The target was a nucleotidyltransferase-like protein from Schleiferia thermophila, possibly a single domain of it: MIFGISYSIPEVILKLSEINESTALLAGKYHDVQYLCSFFKVKVLYLVGSAARAQHQQGEDFDFLVDFTENNPDERAKLLIALKNQLNSLFNIHIDLYEINDPEVEQPIHHKSEKILIYRK

The starting binder was a nanobody of 118 residues: QVQLQESGGGLVQPGGSLRLSCAASGSISSLDAVGWYRQVPGKERELVATIFPNGRKLFADSARGRFTISRGNAKNTVYLQMNNLKPEDTAVYYCWSFRFSSSDGETWGQGTQVTVSS

Modelled complex:
């Protein structure tokens, strides 16, 4: 879901598999990503960057933006590290994971229409 | 504070099997997730398998279909059964756990060497 309409799991998988080879890889692991997000208290996860624009090149990172349901910053940092470790190892592609509202981390420049919703609680 | 200790590593021929064990200093049921990573020198650690509290399991593609992960019933132990081993499975295997209540979240064992060679 990019702008408000929820997709069912089969619809998200189909949509990802049709964009490009990189998002097709993500589609193959979609259920695992869904479970990891649920387990690590993710509120929302977006795919952003070149992969979201169908411009991803072989060897480039996947870029994700995340928000957690946890309000305590120290607890969120712990979740971020653990989630990143699991996601980074799940793919054979290097991933970057950024909190949506982290004022101390430069985020990839992105357009609102260039986000692909991967998970919403 | 949980401590993790791996065992069961060693030298095995291609096509062989090994069973790794991970013993926690406390009850495994007190951990929110437990699993295995491996590391080849000069490369990042990579997931092998994770088992979650509801019994759900995650496997890396390289392990899927060949490896299984399980909890010991009355014990503080998690097992990784590795079948049909290949030379590319040679690595140091680390037990890993996650606990929401711990200050760092993650805990790692010291590692056990697995070498697959003729």
């Amino acid at each position: 879901m990019i702008f408000g309409i929820s997709y069912s799991i089969p619809e998200v998988i189909l949509k990802l598999s049709e964009i490009n080879e990189s998002t097709a890889l993500l589609a193959g692991k979609y259920h695992d990503v869904q479970y990891l997000c649920s387990f690590f208290k993710v509120k929302v996860l977006y795919l952003v960057g070149s992969a979201a624009r169908a411009q991803h090149q072989q060897g480039e990172d996947f870029d994700f933006l995340v928000d957690f349901t946890e309000n305590n910053p120290d607890e969120r940092a712990k979740l971020l590290i653990a989630l990143k470790n699991q996601l980074n190892s799940l793919f054979n592609i290097h991933i970057d994971l950024y909190e949506i509202n982290d004022p101390e981390v430069e985020q990839p420049i992105h357009h609102k229409s260039e986000k692909i919703l991967i998970y919403r609680k | 504070q949980v401590q993790l200790q791996e065992s069961g590593g060693g030298l095995v021929q291609p096509g062989g099997s090994l069973r790794l064990s991970c013993a926690a200093s406390g009850s495994i049921s007190s951990l929110d997730a437990v699993g295995w990573y491996r590391q080849v020198p000069g490369k990042e650690r990579e997931l092998v398998a994770t088992i979650f509290p509801n019994g759900r399991k995650l496997f890396a593609d390289s392990a899927r279909g060949r490896f299984t992960i399980s909890r010991g019933n009355a014990k503080n132990t998690v097992y990784l059964q590795m079948n049909n081993l290949k030379p590319e499975d040679t690595a140091v295997y680390y037990c890993w756990s996650f606990r929401f209540s711990s200050s760092d979240g993650e805990t790692w064992g010291q590692g056990t060497q697995v070498t697959v060679s003729s």

Residues are numbered sequentially along each chain, not by an antibody scheme. Every structure and every change in binding described here came from a computer model judging predicted interfaces, and none was measured.

The site was mostly helical. One stretch of the target supplied Lys29, Asp32, Tyr35, Leu36, Phe39 and Phe40, followed by Lys41 in a loop. Another ran from Glu75 to Leu90 and included Lys78, Leu79, Ala82, Gln86 and Ser89. The nanobody's CDR1 and CDR2 loops faced the first stretch, CDR3 reached across both, and its framework added polar contacts. Each step altered the working design, meaning the best one so far, and was compared with it.

## Step 1: Position 52

With glutamate in place of the binder's Phe52, the design scored far below the starting nanobody, which remained the working design. This CDR2 ring had rested against the target's Tyr35 and Phe39, and the variant could not be placed reliably on the target. A carboxylate between aromatic side chains would likely give up water and gain little in return.

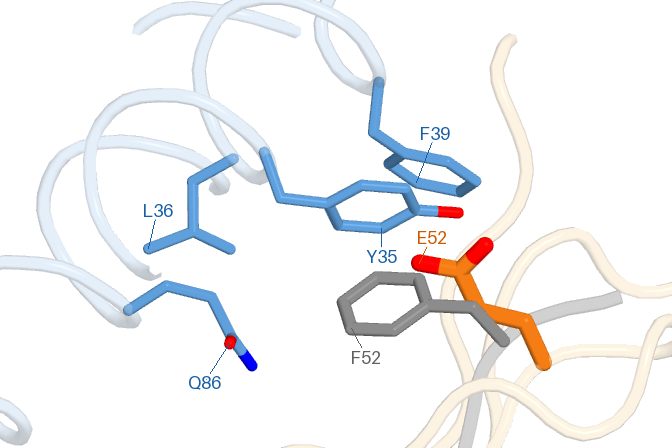
Glutamate in place of Phe52, laid onto the earlier pose near the target's Tyr35 and Phe39, with the old side chain gray, the new one orange and target residues blue. These views use one predicted model apiece and draw its polar contacts as dashes; the discussion ignores those that don't recur across predictions.

## Step 2: Positions 54 and 98

Isoleucine in place of the binder's Asn54, with leucine in place of Phe98, sent computed binding sharply down. Asn54 had hydrogen-bonded to the target's Tyr35, while Phe98, in CDR3, had nestled against the target's Phe39, Phe40 and Ala82. No dependable pose emerged. Losing the polar group, the ring or both could have been responsible, and the pair was dropped.

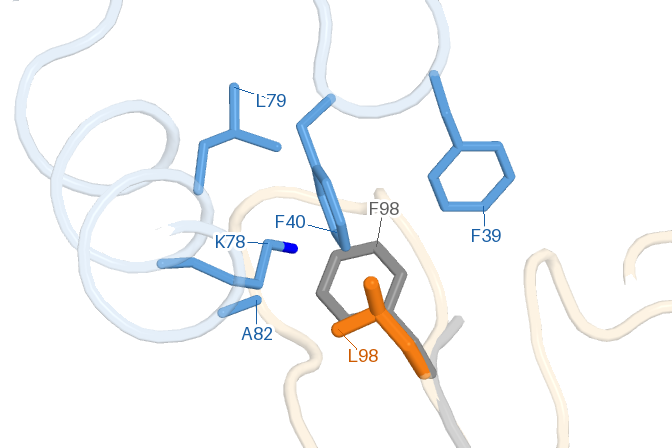
Leucine in place of Phe98, laid onto the earlier pose near the target's Phe39, Phe40 and Ala82.

## Step 3: Positions 52, 54 and 101

Next came leucines in place of the binder's Phe52 and Asn54, and threonine in place of Ser101. The variant was expected to be a much weaker binder and was set aside. Its pose was uncertain. Ser101 had only grazed the target's Lys78, so suspicion fell on the two CDR2 substitutions, which removed a ring and a hydrogen-bonding group beside the target's Tyr35.

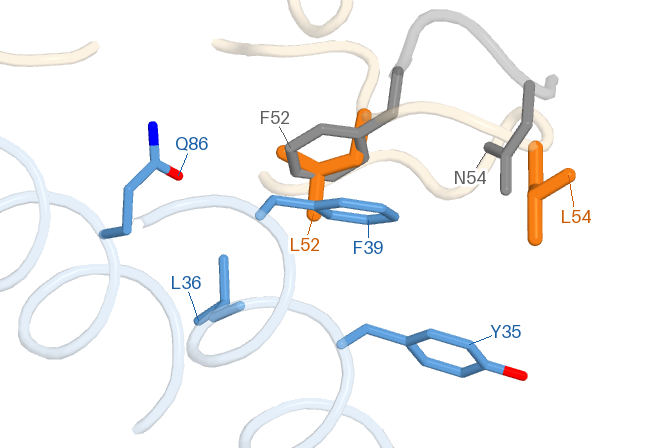
Leucines in place of Phe52 and Asn54, with the target's Tyr35, Leu36 and Phe39.

## Step 4: Positions 58 and 100

Phenylalanine in place of the binder's Leu58 and tryptophan in place of Phe100 left computed binding about level, so the working design stood. Phe58 kept the target's Asp32 and Leu36 and also reached Tyr35 and Leu90. Trp100 hydrogen-bonded to the backbone of the target's Phe39 and lay against Phe40, Lys41 and Leu79. However, hydrogen bonds to the target's Lys78, Asn85 and Gln86 disappeared, perhaps cancelling what the larger rings offered.

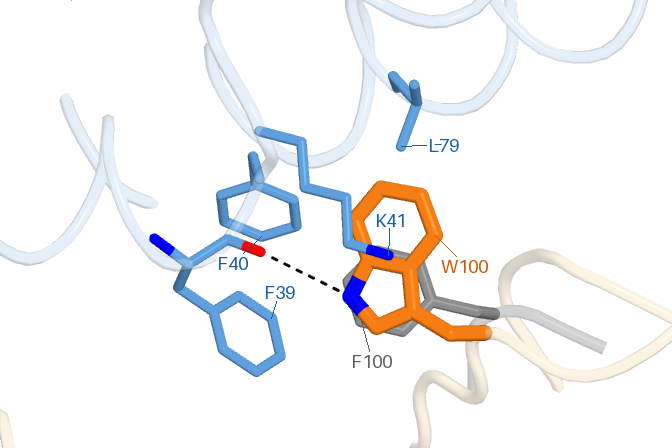
Tryptophan in place of Phe100, with the target's Phe39, Phe40, Lys41 and Leu79.

## Step 5: Position 50

Leucine in place of the binder's Thr50 was predicted to destabilize the complex severely and was discarded. The threonine, in CDR2, had only brushed the target's Gln86, yet the variant had no trustworthy pose. So light a contact did not explain the loss, though a larger, nonpolar side chain may have crowded the glutamine.

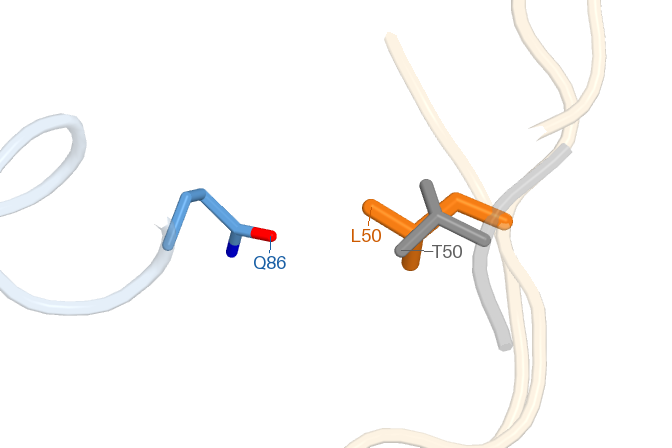
Leucine in place of Thr50, beside the target's Gln86.

## Step 6: Positions 52 and 96

A design with valine in place of the binder's Phe52 and serine in place of Trp96 scored far below the working design and went no further. The model could not settle on a pose. Valine offered much less surface to the target's Tyr35 and Phe39. Trp96 had made only glancing contact with the target's Gln86, but it may also have supported CDR3, so the blame could not be divided.

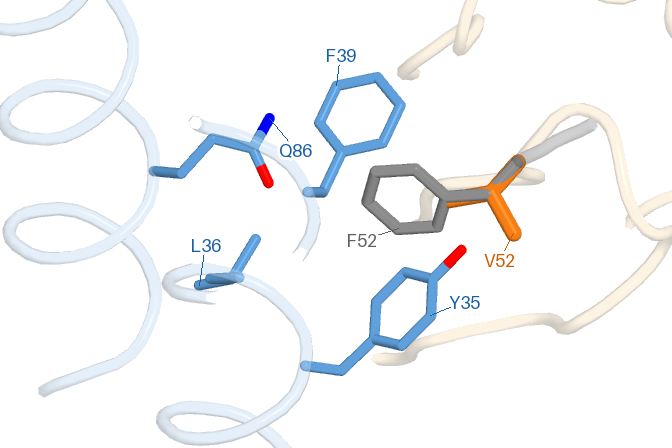
Valine in place of Phe52, laid onto the earlier pose near the target's Tyr35 and Phe39.

## Step 7: Positions 53 and 98

Computed binding went down steeply with valine in place of the binder's Pro53 and leucine in place of Phe98, and neither was kept. Both original residues had touched the target's Phe39, and the variant's placement was unreliable. Removing proline might have loosened CDR2, but Leu98 had also been present in step 2, making it a shared suspect.

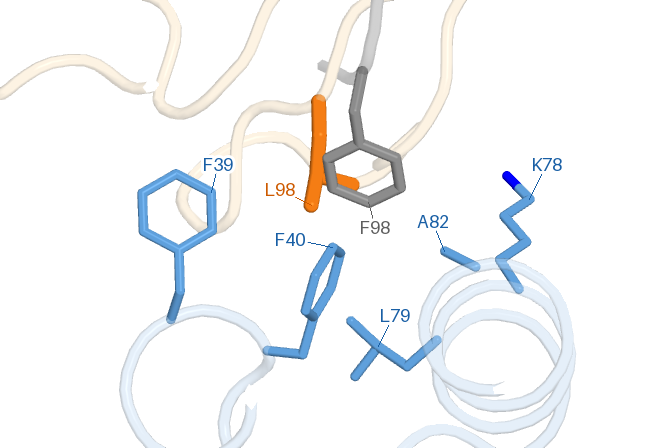
Leucine in place of Phe98, with the target's Phe39, Phe40, Leu79 and Ala82.

## Step 8: Position 30

With aspartate in place of the binder's Ser30, the nanobody was predicted to bind more tightly, and this became the working design. Neither residue at this CDR1 position made a lasting contact with the target, so direct contacts did not explain the gain. An effect on loop shape or overall charge was possible.

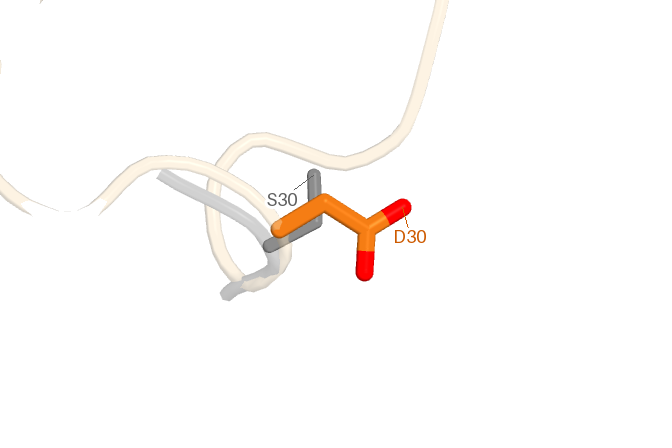
Aspartate in place of Ser30, with no target residue close enough to be drawn.

## Step 9: Position 33

Leucine in place of the binder's Ala33 was predicted to make binding much weaker and was not retained. Alanine had sat against the target's Phe39, and leucine extended to Phe40 and Gln86 as well. Meanwhile, the binder's framework residues Tyr37, Glu44 and Leu47 lost their hydrogen bonds to the target's Gln86, Asn88 and Ser89, respectively. The extra bulk seemed to wedge the surfaces apart.

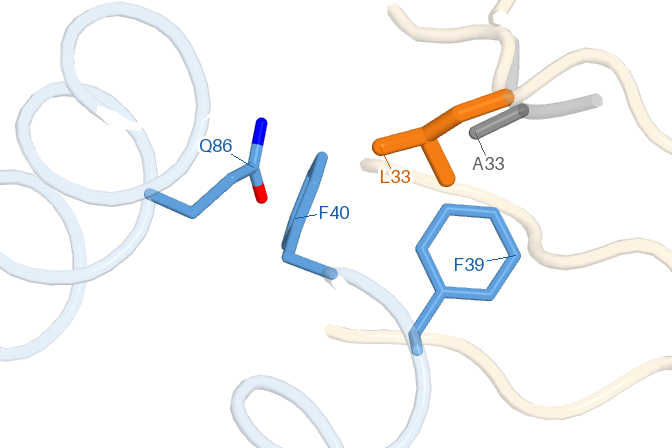
Leucine in place of Ala33, with the target's Phe39, Phe40 and Gln86.

## Step 10: Positions 52, 56 and 59

This step put tryptophan in place of the binder's Phe52, serine in place of Arg56 and tyrosine in place of Phe59. It scored far below the working design, which was kept. No convincing pose was found. Phe52 had fitted against the target's Tyr35, Leu36 and Phe39, Arg56 had formed a salt bridge with the target's Asp32, and Phe59 had skimmed its Leu90. Tryptophan may have been too large, although the other substitutions clouded that reading.

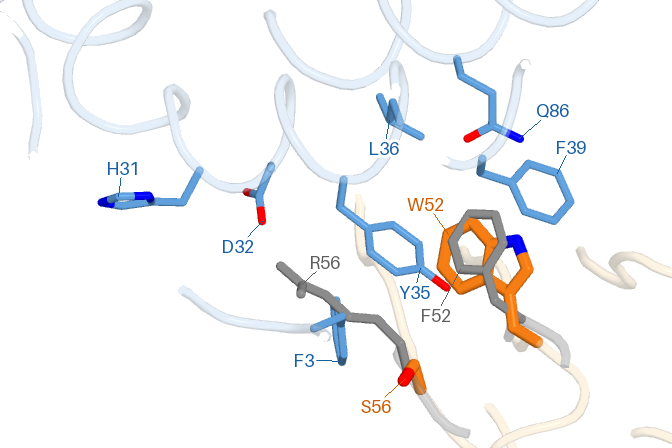
Tryptophan in place of Phe52 and serine in place of Arg56, with the target's Asp32, Tyr35, Leu36 and Phe39.

## Step 11: Position 98

Isoleucine in place of the binder's Phe98 gave what was expected to be a far weaker binder, and phenylalanine stayed. In the working design, the ring bridged the target's Phe40, Leu79 and Ala82, whereas isoleucine touched Phe39 and Phe40. The pose shifted, and hydrogen bonds to the target's Lys78, Gln86 and Asn88 were lost. Apparently a shorter, branched side chain could not span the two helices.

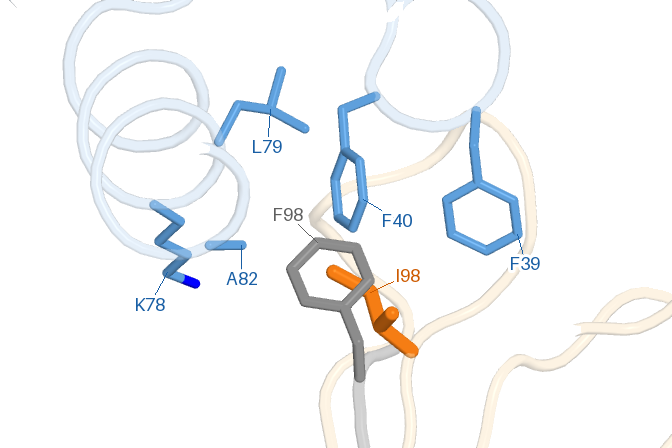
Isoleucine in place of Phe98, with the target's Phe39, Phe40, Leu79 and Ala82.

## Step 12: Position 56

Glutamate in place of the binder's Arg56 drove computed binding far down and was rejected. It still lay against the target's Tyr35, but the salt bridge to the target's Asp32 was gone, and contacts rearranged as far away as CDR3. Putting a negative charge near that aspartate probably turned attraction into repulsion.

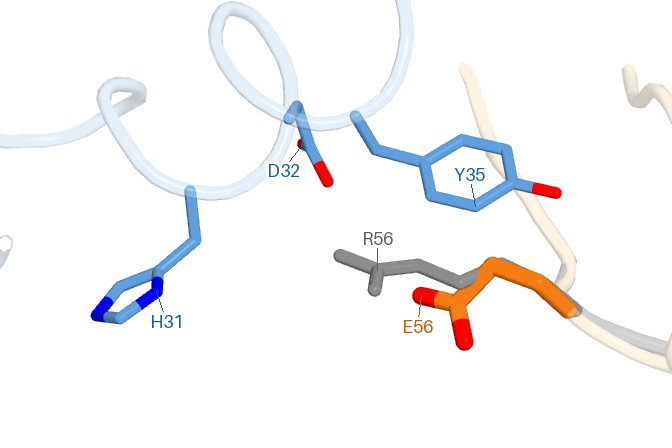
Glutamate in place of Arg56, with the target's His31, Asp32 and Tyr35.

## Step 13: Positions 54 and 56

Aspartate in place of the binder's Asn54, together with tyrosine in place of Arg56, was predicted to stabilize the complex, and both entered the working design. Asn54 had by then been only lightly touching the target's Tyr35, while Asp54 pressed against it and formed a hydrogen bond, as suits a carboxylate facing a hydroxyl. Tyr56 also lay against that ring and replaced the salt bridge to the target's Asp32 with a hydrogen bond. A positive charge at position 56 thus appeared unnecessary.

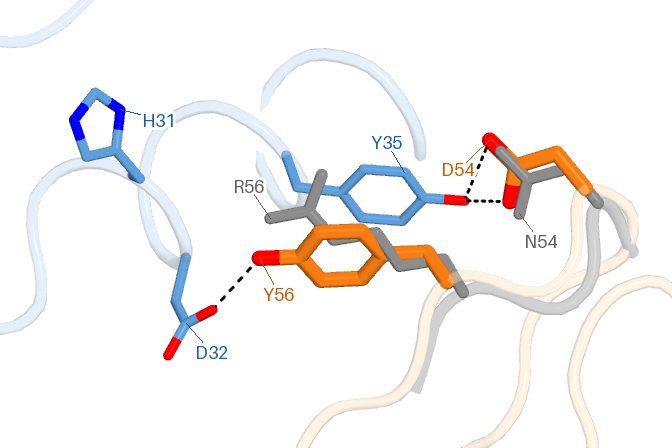
Aspartate in place of Asn54 and tyrosine in place of Arg56, with the target's His31, Asp32 and Tyr35.

## Step 14: Position 104

Glutamate in place of the binder's Asp104 made no appreciable difference to computed binding and was not adopted. Both acids, in CDR3, merely grazed the target's Lys78, so the extra length produced no salt bridge. A new contact between the binder's Thr50 and the target's Gln86 brought no evident benefit.

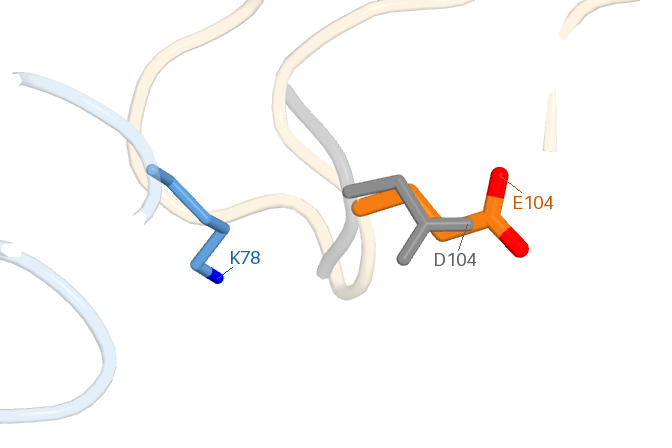
Glutamate in place of Asp104, beside the target's Lys78.

## Step 15: Positions 100 and 102

With leucine in place of the binder's Phe100 and arginine in place of Ser102, the variant scored about even with the working design, which stood. Leu100 kept the target's Phe39 and Lys41 but lost Leu79. Arg102 found no steady partner, and the backbone hydrogen bond to the target's Lys78 passed to the binder's Ser103. This part of CDR3 seemed able to adjust.

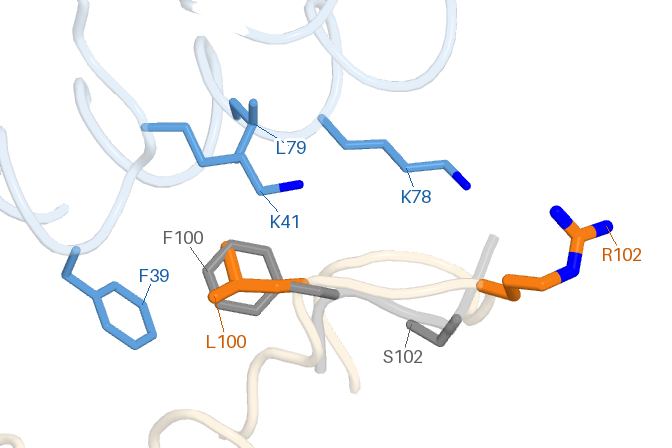
Leucine in place of Phe100 and arginine in place of Ser102, with the target's Phe39, Lys41, Lys78 and Leu79.

## Step 16: Positions 30, 56 and 104

Serine in place of the binder's Asp30, arginine in place of Tyr56 and glutamate in place of Asp104 left predicted binding essentially unchanged, and the working design remained. Arg56 restored the salt bridge to the target's Asp32, position 30 stayed clear of the target, and Glu104 again skimmed its Lys78. Undoing two accepted substitutions at little cost suggested that Asp54, still present, supplied much of the advantage.

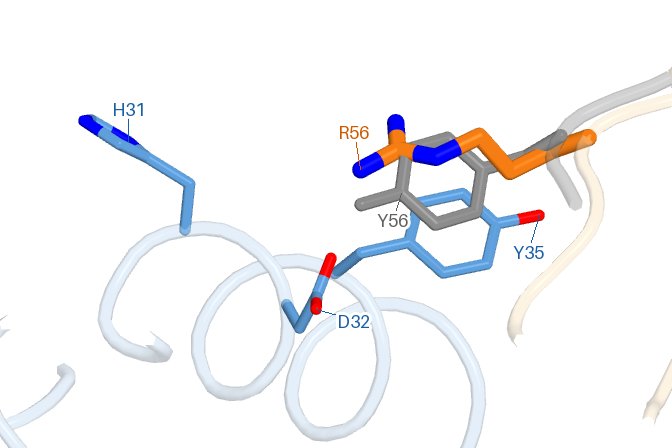
Arginine in place of Tyr56, with the target's His31, Asp32 and Tyr35.

## Step 17: Positions 52 and 98

The combination of isoleucine in place of the binder's Phe52 and leucine in place of Phe98 was predicted to bind far more weakly and was dropped. It yielded no reliable pose. One ring had covered the target's Tyr35 and Phe39, and the other its Phe40 and Ala82. Their shares in the loss were unknown, but the result fitted the earlier substitutions at both positions.

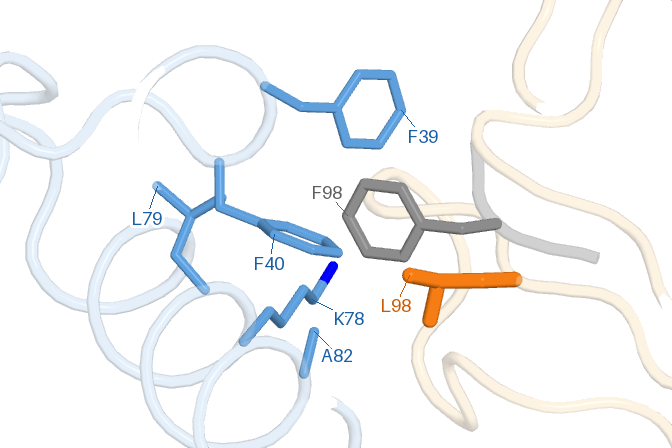
Leucine in place of Phe98, with the target's Phe39, Phe40 and Ala82.

## Step 18: Position 58

Computed binding held roughly steady with asparagine in place of the binder's Leu58, so leucine stayed. Nonpolar contacts with the target's Leu36 and Leu90 gave way to hydrogen bonds with its Gln86 and Ser89. The binder's Tyr37 gained a hydrogen bond to the target's Asn85, while the binder's Asp61 lost its salt bridge to the target's Lys29. Lying between nonpolar and polar patches, position 58 could apparently use either.

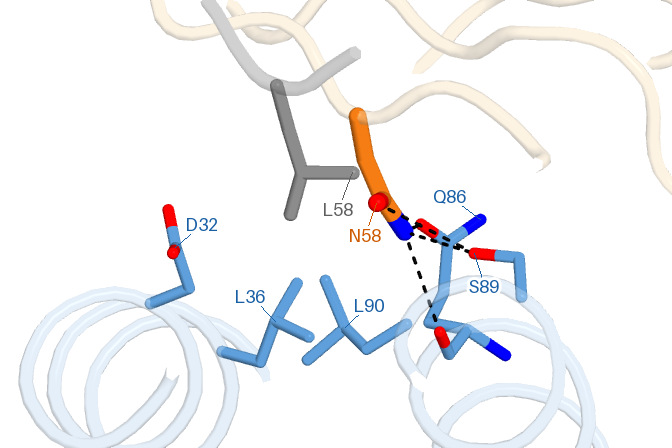
Asparagine in place of Leu58, with the target's Leu36, Gln86, Ser89 and Leu90.

## Step 19: Positions 58, 104 and 106

Isoleucine in place of the binder's Leu58, leucine in place of Asp104 and serine in place of Glu106 scored above the working design, and all three were kept. Ile58 lay against the target's Asp32 and Leu36, while Ser106, like the glutamate before it, hardly touched the target. Leu104 settled against the target's Glu75, Lys78 and Leu79, and its backbone hydrogen-bonded to Lys78 as the binder's Ser102 let go. Long charged side chains have nonpolar stems that leucine can cover, making Leu104 a plausible contributor, though it was never tested alone.

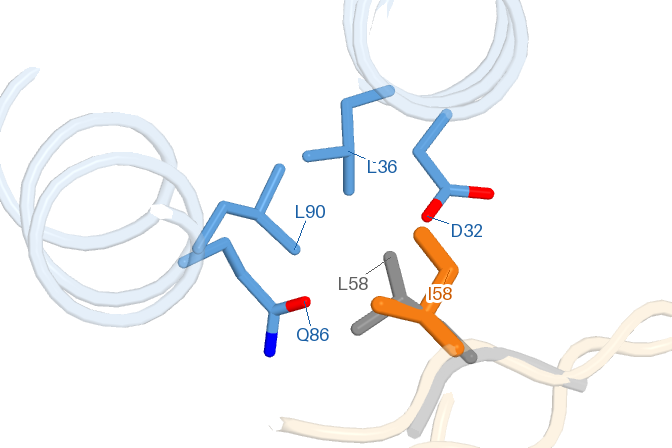
Isoleucine in place of Leu58, with the target's Asp32, Leu36, Gln86 and Leu90.

## The overall best design

Step 19 produced the best design, which carried Asp30, Asp54, Tyr56, Ile58, Leu104 and Ser106. It scored far above the starting nanobody, and its interface was predicted with confidence.

Its sequence was: QVQLQESGGGLVQPGGSLRLSCAASGSISDLDAVGWYRQVPGKERELVATIFPDGYKIFADSARGRFTISRGNAKNTVYLQMNNLKPEDTAVYYCWSFRFSSSLGSTWGQGTQVTVSS

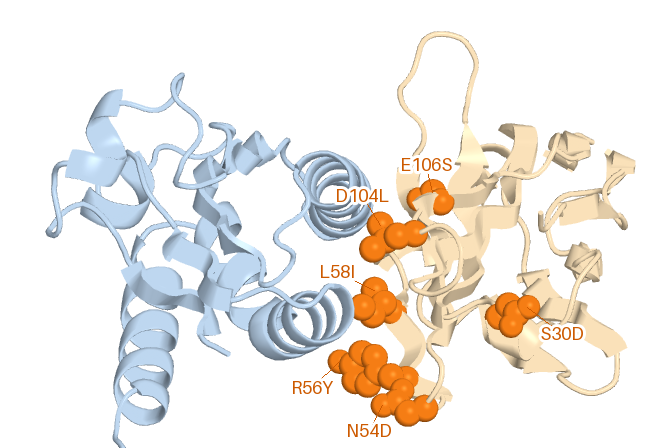
The final complex, with the target pale blue, the binder pale orange and side chains that differ from the start as orange spheres.

The predictions favored a nonpolar core around the target's Phe39, carried by phenylalanines at binder positions 52 and 98. Every variant that replaced either scored far lower, although most included other substitutions. Beside that core, they favored a small alanine at 33 and threonine at 50, with Pro53 left in place. The framework's hydrogen bonds, from Tyr37 to the target's Gln86 and from the Leu47 backbone to its Ser89, persisted in the best design.

Near the target's Tyr35 and Asp32, the predictions favored a hydrogen-bond acceptor, particularly aspartate, at binder position 54, and a donor such as tyrosine or arginine at 56. Position 58 tolerated varied chemistry, and position 100 accepted several hydrophobic side chains. Leucine at 104 appeared to suit the surface around the target's Lys78 and Leu79. What the predictions argued against was extra bulk at 33 or 50, a negative charge at 52 or 56, and a smaller aliphatic side chain in place of either central ring.